Interviewer: What surface does this minibinder cover?

Designer: It lies across several strands and neighbouring loops of its target, a bacterial monooxygenase protein, where aromatic side chains sit beside exposed backbone. All structures and outcomes here are computed predictions, not laboratory measurements.

Interviewer: The target sequence is: MTTERVFMTDAVEYDAVGPIMRSGDIADAVIDAVAEDNPGRDVYVTDRGDYLHIHTLMDCRLTRASLERNLGRSYDLSMLEIEMPSFAGRMQTSDKEYRWYLKS

The binder, our first parent sequence, is: GNFGPVVYLNFPGLPGVPPIPLDPKSDKIENVPVPRKEAESAVEVVRKEIARKGLPQFEAEIVYKDGSDIAFIEISKKQ

Every mutation is in the binder. What happens with aspartate in place of Glu30?

Designer: Predicted affinity falls sharply. Glu30, in the binder's third strand, rests against target Ala88, and the mutant has no reliable placement. The charge is unchanged, so the shorter reach may be the problem.

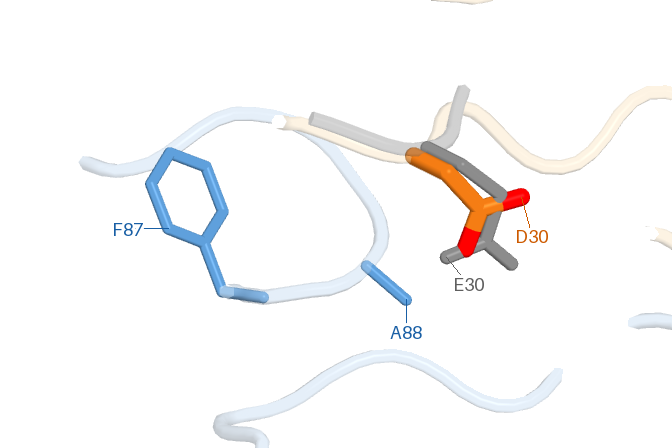
Aspartate (orange) in place of binder Glu30 (gray), with target Phe87 and Ala88 (blue). Throughout, dashed lines are the polar contacts of just the one model drawn; the text follows the consensus of the predictions, so the two can differ.

Interviewer: And tyrosine in place of Gly16?

Designer: It ranks far worse. This loop glycine only grazes target Arg22, Tyr51 and Pro85. A bulky ring might crowd them or distort the loop, though the mutant's position is uncertain.

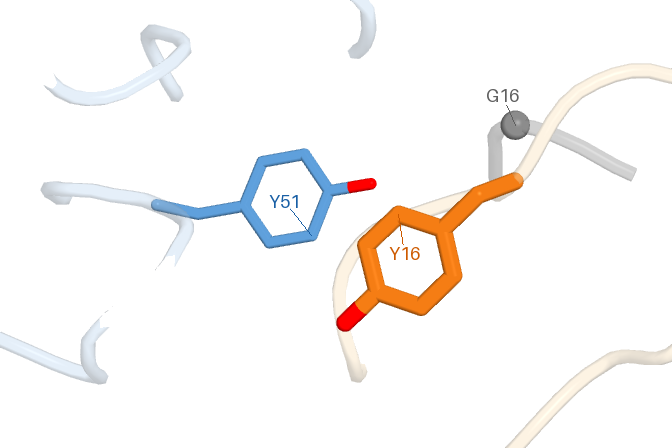
Tyrosine in place of Gly16, overlaid on the parent's pose near target Tyr51.

Interviewer: Tyrosine in place of Asn31?

Designer: That is predicted to weaken binding greatly. Asn31, in the third strand, makes backbone hydrogen bonds to target Ser86 and Phe87, while its side chain bonds to the backbone of target Phe87 and Gly89. No dependable complex emerges, and tyrosine probably cannot reproduce that amide's bonds.

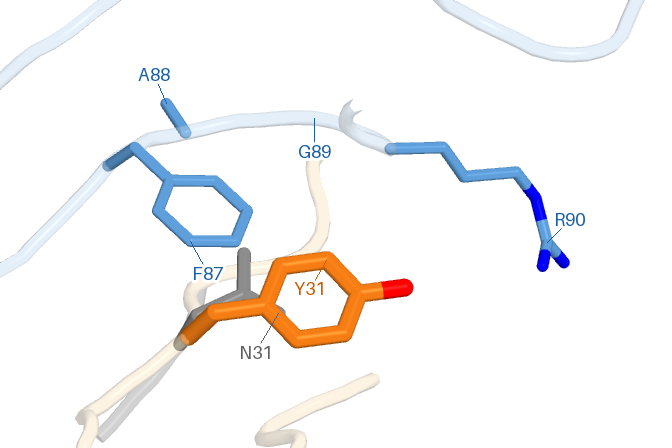
Tyrosine in place of Asn31, with target Phe87 through Arg90.

Interviewer: What about methionine in place of Gly4, leucine in place of Pro21 and valine in place of Phe72?

Designer: The mutant ranks worse. In the parent, Gly4 pairs backbones with target Val12, Pro21 touches target Val12 and His53, and Phe72 meets target Phe87. The new contacts are uncertain, and no single mutation can be blamed.

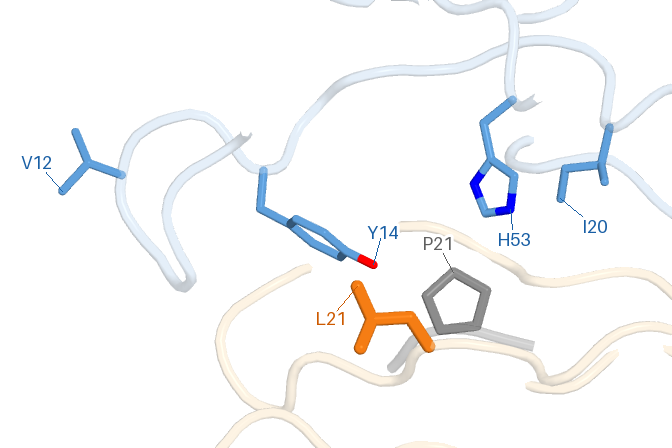
Leucine in place of Pro21, with target Val12 and His53.

Interviewer: Alanine in place of Gly16, aspartate in place of Lys25 and glycine in place of Glu30?

Designer: They come out far behind in the prediction, with no clear docking. Lys25's loop contact with target Tyr14 and Glu30's with target Ala88 may both suffer, and alanine could restrict its loop.

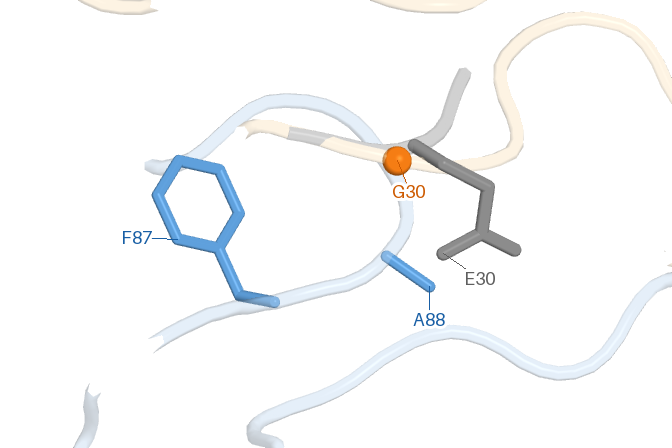
Glycine in place of Glu30, overlaid on the parent's pose near target Phe87 and Ala88.

Interviewer: Methionine in place of Phe3, glycine in place of Pro19 and leucine in place of Lys25?

Designer: This set is expected to reduce affinity greatly. All are loop positions: Phe3 nestles among target Val6, Met8, Glu13 and Tyr44, Pro19 meets target Tyr51, and Lys25 meets target Tyr14. The mutant's geometry is unresolved, but losing two rings may loosen the fit.

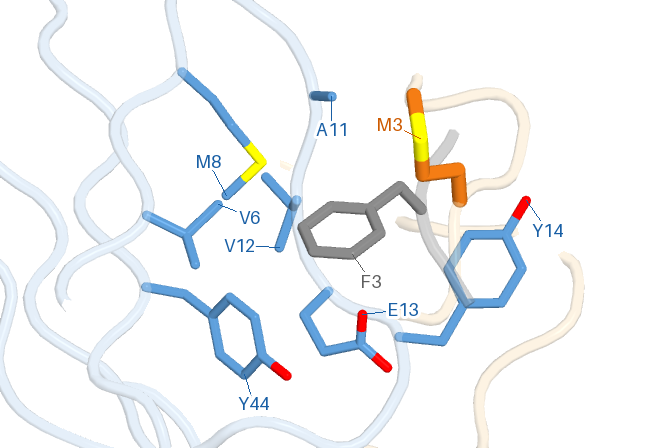
Methionine in place of Phe3, overlaid on the parent's pose near target Val6, Met8 and Tyr44.

Interviewer: Tryptophan in place of Lys28?

Designer: Predicted affinity falls steeply. From its loop, Lys28 hydrogen-bonds to the target backbone at Glu13, Tyr14 and Ala16, and leans on target Tyr14 and Ala88. Tryptophan gives no trustworthy arrangement and may be too large for that space.

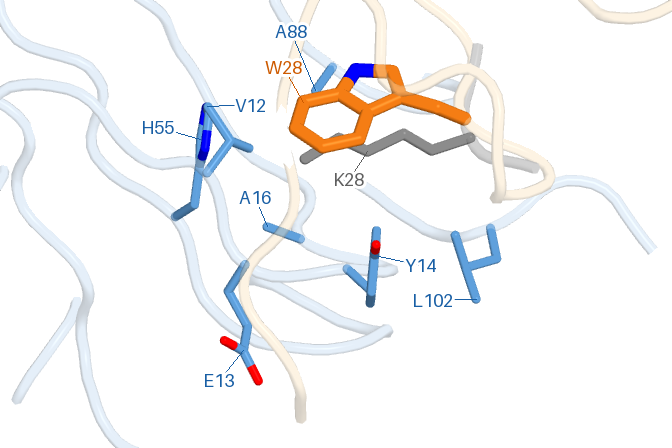
Tryptophan in place of Lys28, with target Tyr14, Ala16 and Ala88.

Interviewer: Leucine in place of Asn31?

Designer: It ranks far worse and cannot be placed reliably. Leucine is about asparagine's size, but its side chain cannot hydrogen-bond to target Phe87 or Gly89. Together with the tyrosine mutant, this suggests the amide itself matters.

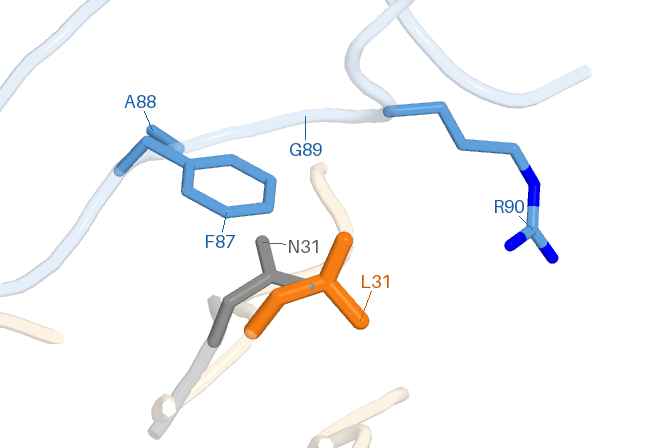
Leucine in place of Asn31, overlaid on the parent's pose near target Phe87 and Gly89.

Interviewer: Take leucine in place of Pro18, phenylalanine in place of Lys28 and tryptophan in place of Glu74.

Designer: Binding is predicted to weaken greatly. Pro18 sits against target Ile20, Tyr51, Pro85 and Ser86, and Glu74 forms a salt bridge with target Arg90. The mutant's contacts are unclear, but its side chains can supply neither that bridge nor Lys28's hydrogen bonds.

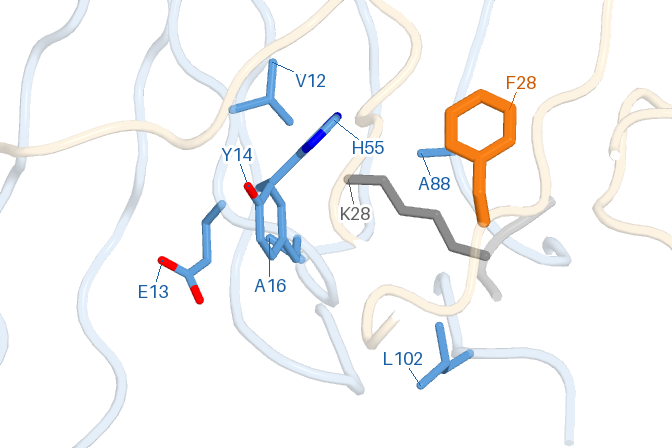
Phenylalanine in place of Lys28, overlaid on the parent's pose near target Tyr14 and Ala88.

Interviewer: Just aspartate in place of Glu74?

Designer: That comes out far behind in the prediction, without a settled complex. Aspartate keeps the charge on the binder's fifth strand, but may be too short to reach target Arg90.

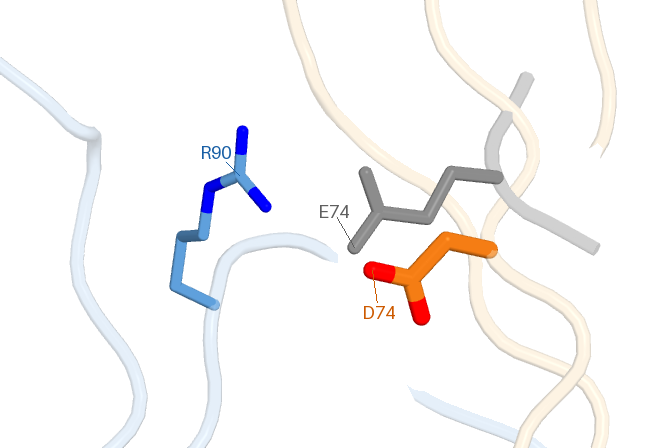
Aspartate in place of Glu74, with target Arg90.

Interviewer: Asparagine in place of Gly4, glutamate in place of Lys25 and serine in place of Ile29?

Designer: The mutant ranks far worse, and its orientation is uncertain. Ile29, in a loop, pairs backbones with target Gly89 and covers target Gly89, Arg90 and Lys103. Serine offers less surface, though the other mutations, beside target Val12 and Tyr14, may contribute.

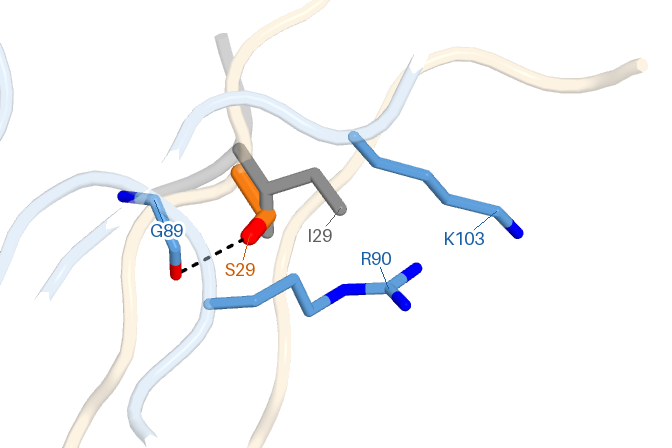
Serine in place of Ile29, with target Gly89, Arg90 and Lys103.

Interviewer: Tyrosine in place of Phe72?

Designer: Predicted affinity is essentially unchanged, so the parent sequence stays. Either ring, on the fifth strand, lies against target Phe87, and the hydroxyl appears to add little.

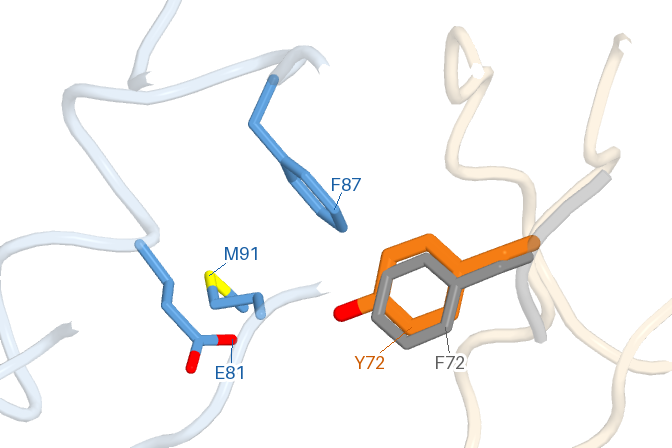
Tyrosine in place of Phe72, with target Glu81, Phe87 and Met91.

Interviewer: Arginine in place of Tyr8?

Designer: It is expected to reduce affinity sharply. Tyr8, in the first strand, hydrogen-bonds to the backbone of target Asp10 and rests on target Arg48. With no reliable structure, repulsion between the arginines is only a plausible explanation.

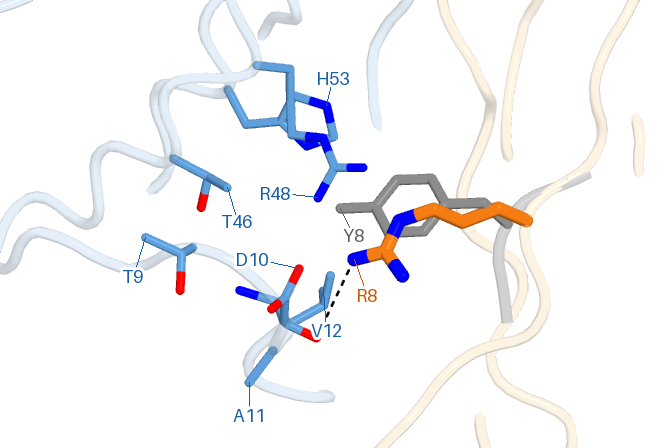
Arginine in place of Tyr8, with target Asp10 and Arg48.

Interviewer: Lysine in place of Pro18, phenylalanine in place of Lys25 and aspartate in place of Ser76?

Designer: Together they rank far worse, with no convincing placement. Lysine may suit Pro18's largely nonpolar patch poorly, and phenylalanine may alter the contact with target Tyr14. Ser76 has no consistent target contact, but its mutation could still matter.

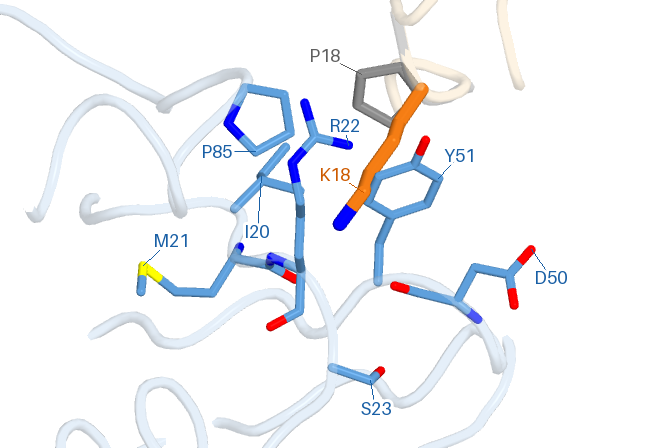
Lysine in place of Pro18, overlaid on the parent's pose near target Ile20, Tyr51 and Pro85.

Interviewer: Lysine in place of Ser26?

Designer: Predicted affinity falls. This loop serine hydrogen-bonds to target Asp15 and the backbone of target Tyr14. The mutant's contacts are undetermined, but lysine seems too long for those close bonds.

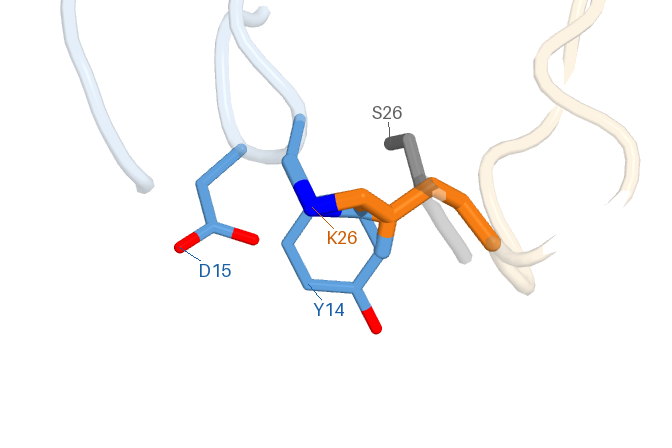
Lysine in place of Ser26, with target Tyr14 and Asp15.

Interviewer: Threonine in place of Ile29?

Designer: It ranks worse, and its docking is doubtful. Threonine keeps the branching but is smaller and more polar, so it probably covers target Gly89, Arg90 and Lys103 less well.

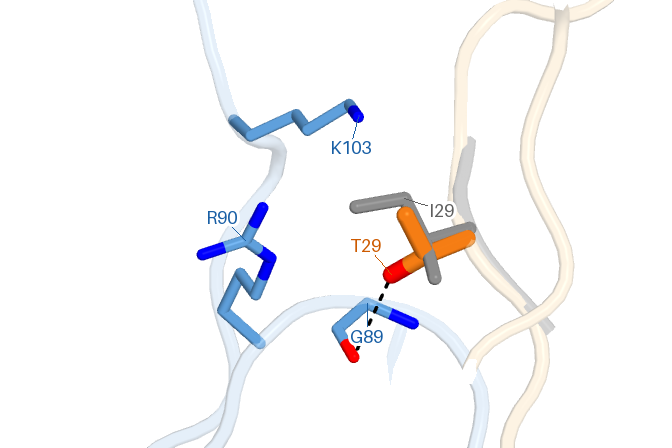
Threonine in place of Ile29, with target Gly89, Arg90 and Lys103.

Interviewer: Glutamine in place of Glu30?

Designer: Predicted affinity rises, and this becomes the parent sequence. Glutamine still rests on target Ala88, so keeping the length without the charge may suit this nonpolar spot. Elsewhere, Pro5 gains a backbone hydrogen bond to target Tyr14, and Pro33 meets target Phe87. However, Tyr8 loses its bond to target Asp10, and Pro21 and Ser26 stop packing against target Val12 and Tyr14, respectively. The contacts alone don't explain the gain.

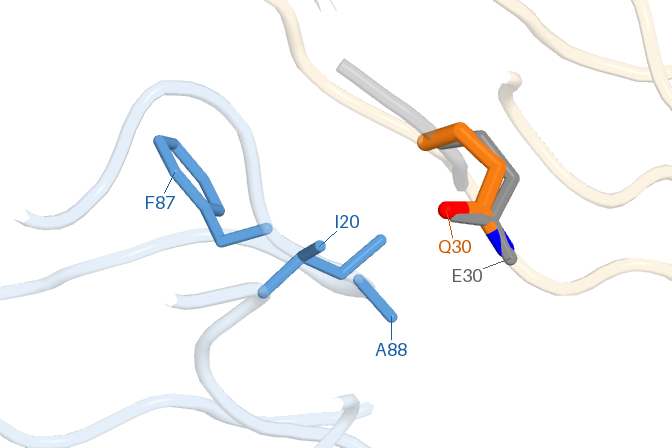
Glutamine in place of Glu30, with target Ile20, Phe87 and Ala88.

Interviewer: On that parent, leucine in place of Pro33?

Designer: It is predicted to strengthen binding greatly, and is carried forward. Proline, in the third strand, touches target Phe87. Leucine reaches target Glu81, Met84 and Pro85 as well, and its backbone hydrogen-bonds to that of target Pro85. Proline lacks a backbone NH, so leucine probably helps both by extending the strand pairing and by adding nonpolar surface. Relative to this parent, Asn31 also gains hydrogen bonds to target Ser86 and Phe87.

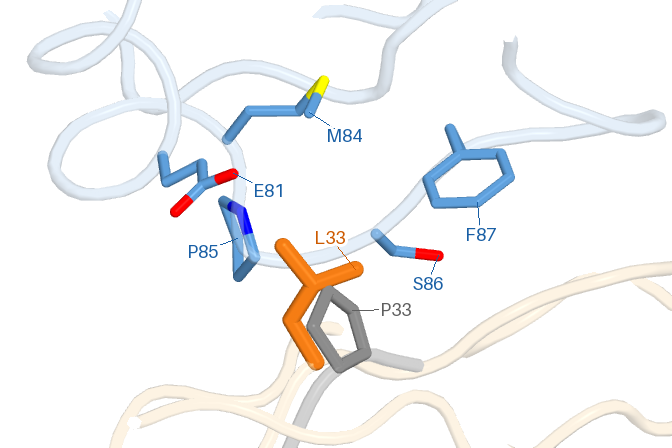
Leucine in place of Pro33, with target Glu81, Met84, Pro85 and Phe87.

Interviewer: Asparagine in place of Asp23, valine in place of Lys28 and isoleucine in place of Val32?

Designer: The mutant comes out ahead in the prediction, and all three are kept. Position 23 still contacts target Tyr14, and position 32 still only brushes target Pro85. Val28 gives up lysine's hydrogen bonds and a contact with target Leu102, lying against target Asp15 and Ala88. Phe3 and Ser26 gain packing against target Val12 and Tyr14, respectively, and Gly16's backbone bonds to target Tyr51, while Asn2 lets go of target Tyr14. No single mutation can take the credit.

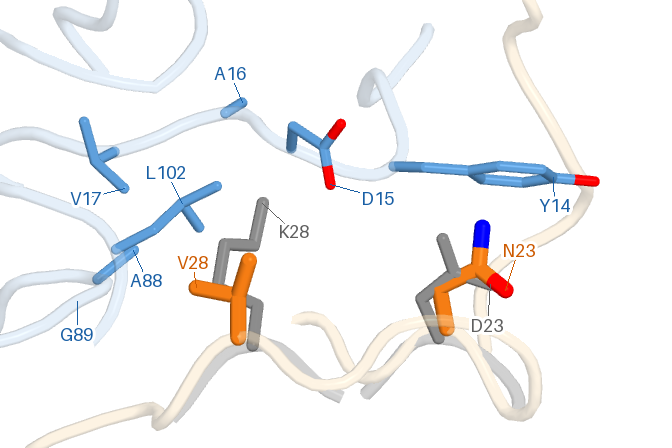
Valine in place of Lys28 and asparagine in place of Asp23, with target Tyr14, Asp15 and Ala88.

Interviewer: Which design is best overall?

Designer: The one carrying Asn23, Val28, Gln30, Ile32 and Leu33. It ranks far better than the start and has a confidently predicted interface. Its sequence is: GNFGPVVYLNFPGLPGVPPIPLNPKSDVIQNILVPRKEAESAVEVVRKEIARKGLPQFEAEIVYKDGSDIAFIEISKKQ

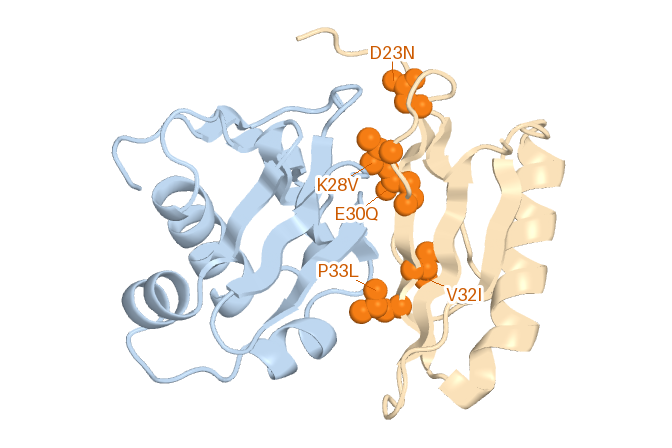
The final complex, with the target pale blue, the binder pale orange and the changed side chains as orange spheres.

Interviewer: So what does this target want from a binder?

Designer: The predictions favor backbone pairing along target Pro85 to Gly89. On the binder, that stretch does best with nonpolar isoleucine at 29, neutral glutamine at 30, asparagine's small amide at 31, and leucine rather than proline at 33. Either phenylalanine or tyrosine serves at 72, against target Phe87. They also favor keeping the binder's Tyr8, its small polar Ser26 and its Glu74, although the final interface shows a salt bridge from binder Lys65 to target Glu81 and none from Glu74. Binder Phe3 and Pro18 supply nonpolar packing, though neither is mutated alone.

The predictions argue against shortening 30 or 74 to aspartate, placing positive charge at 8 or 26, and putting large aromatic rings at 16 or 28.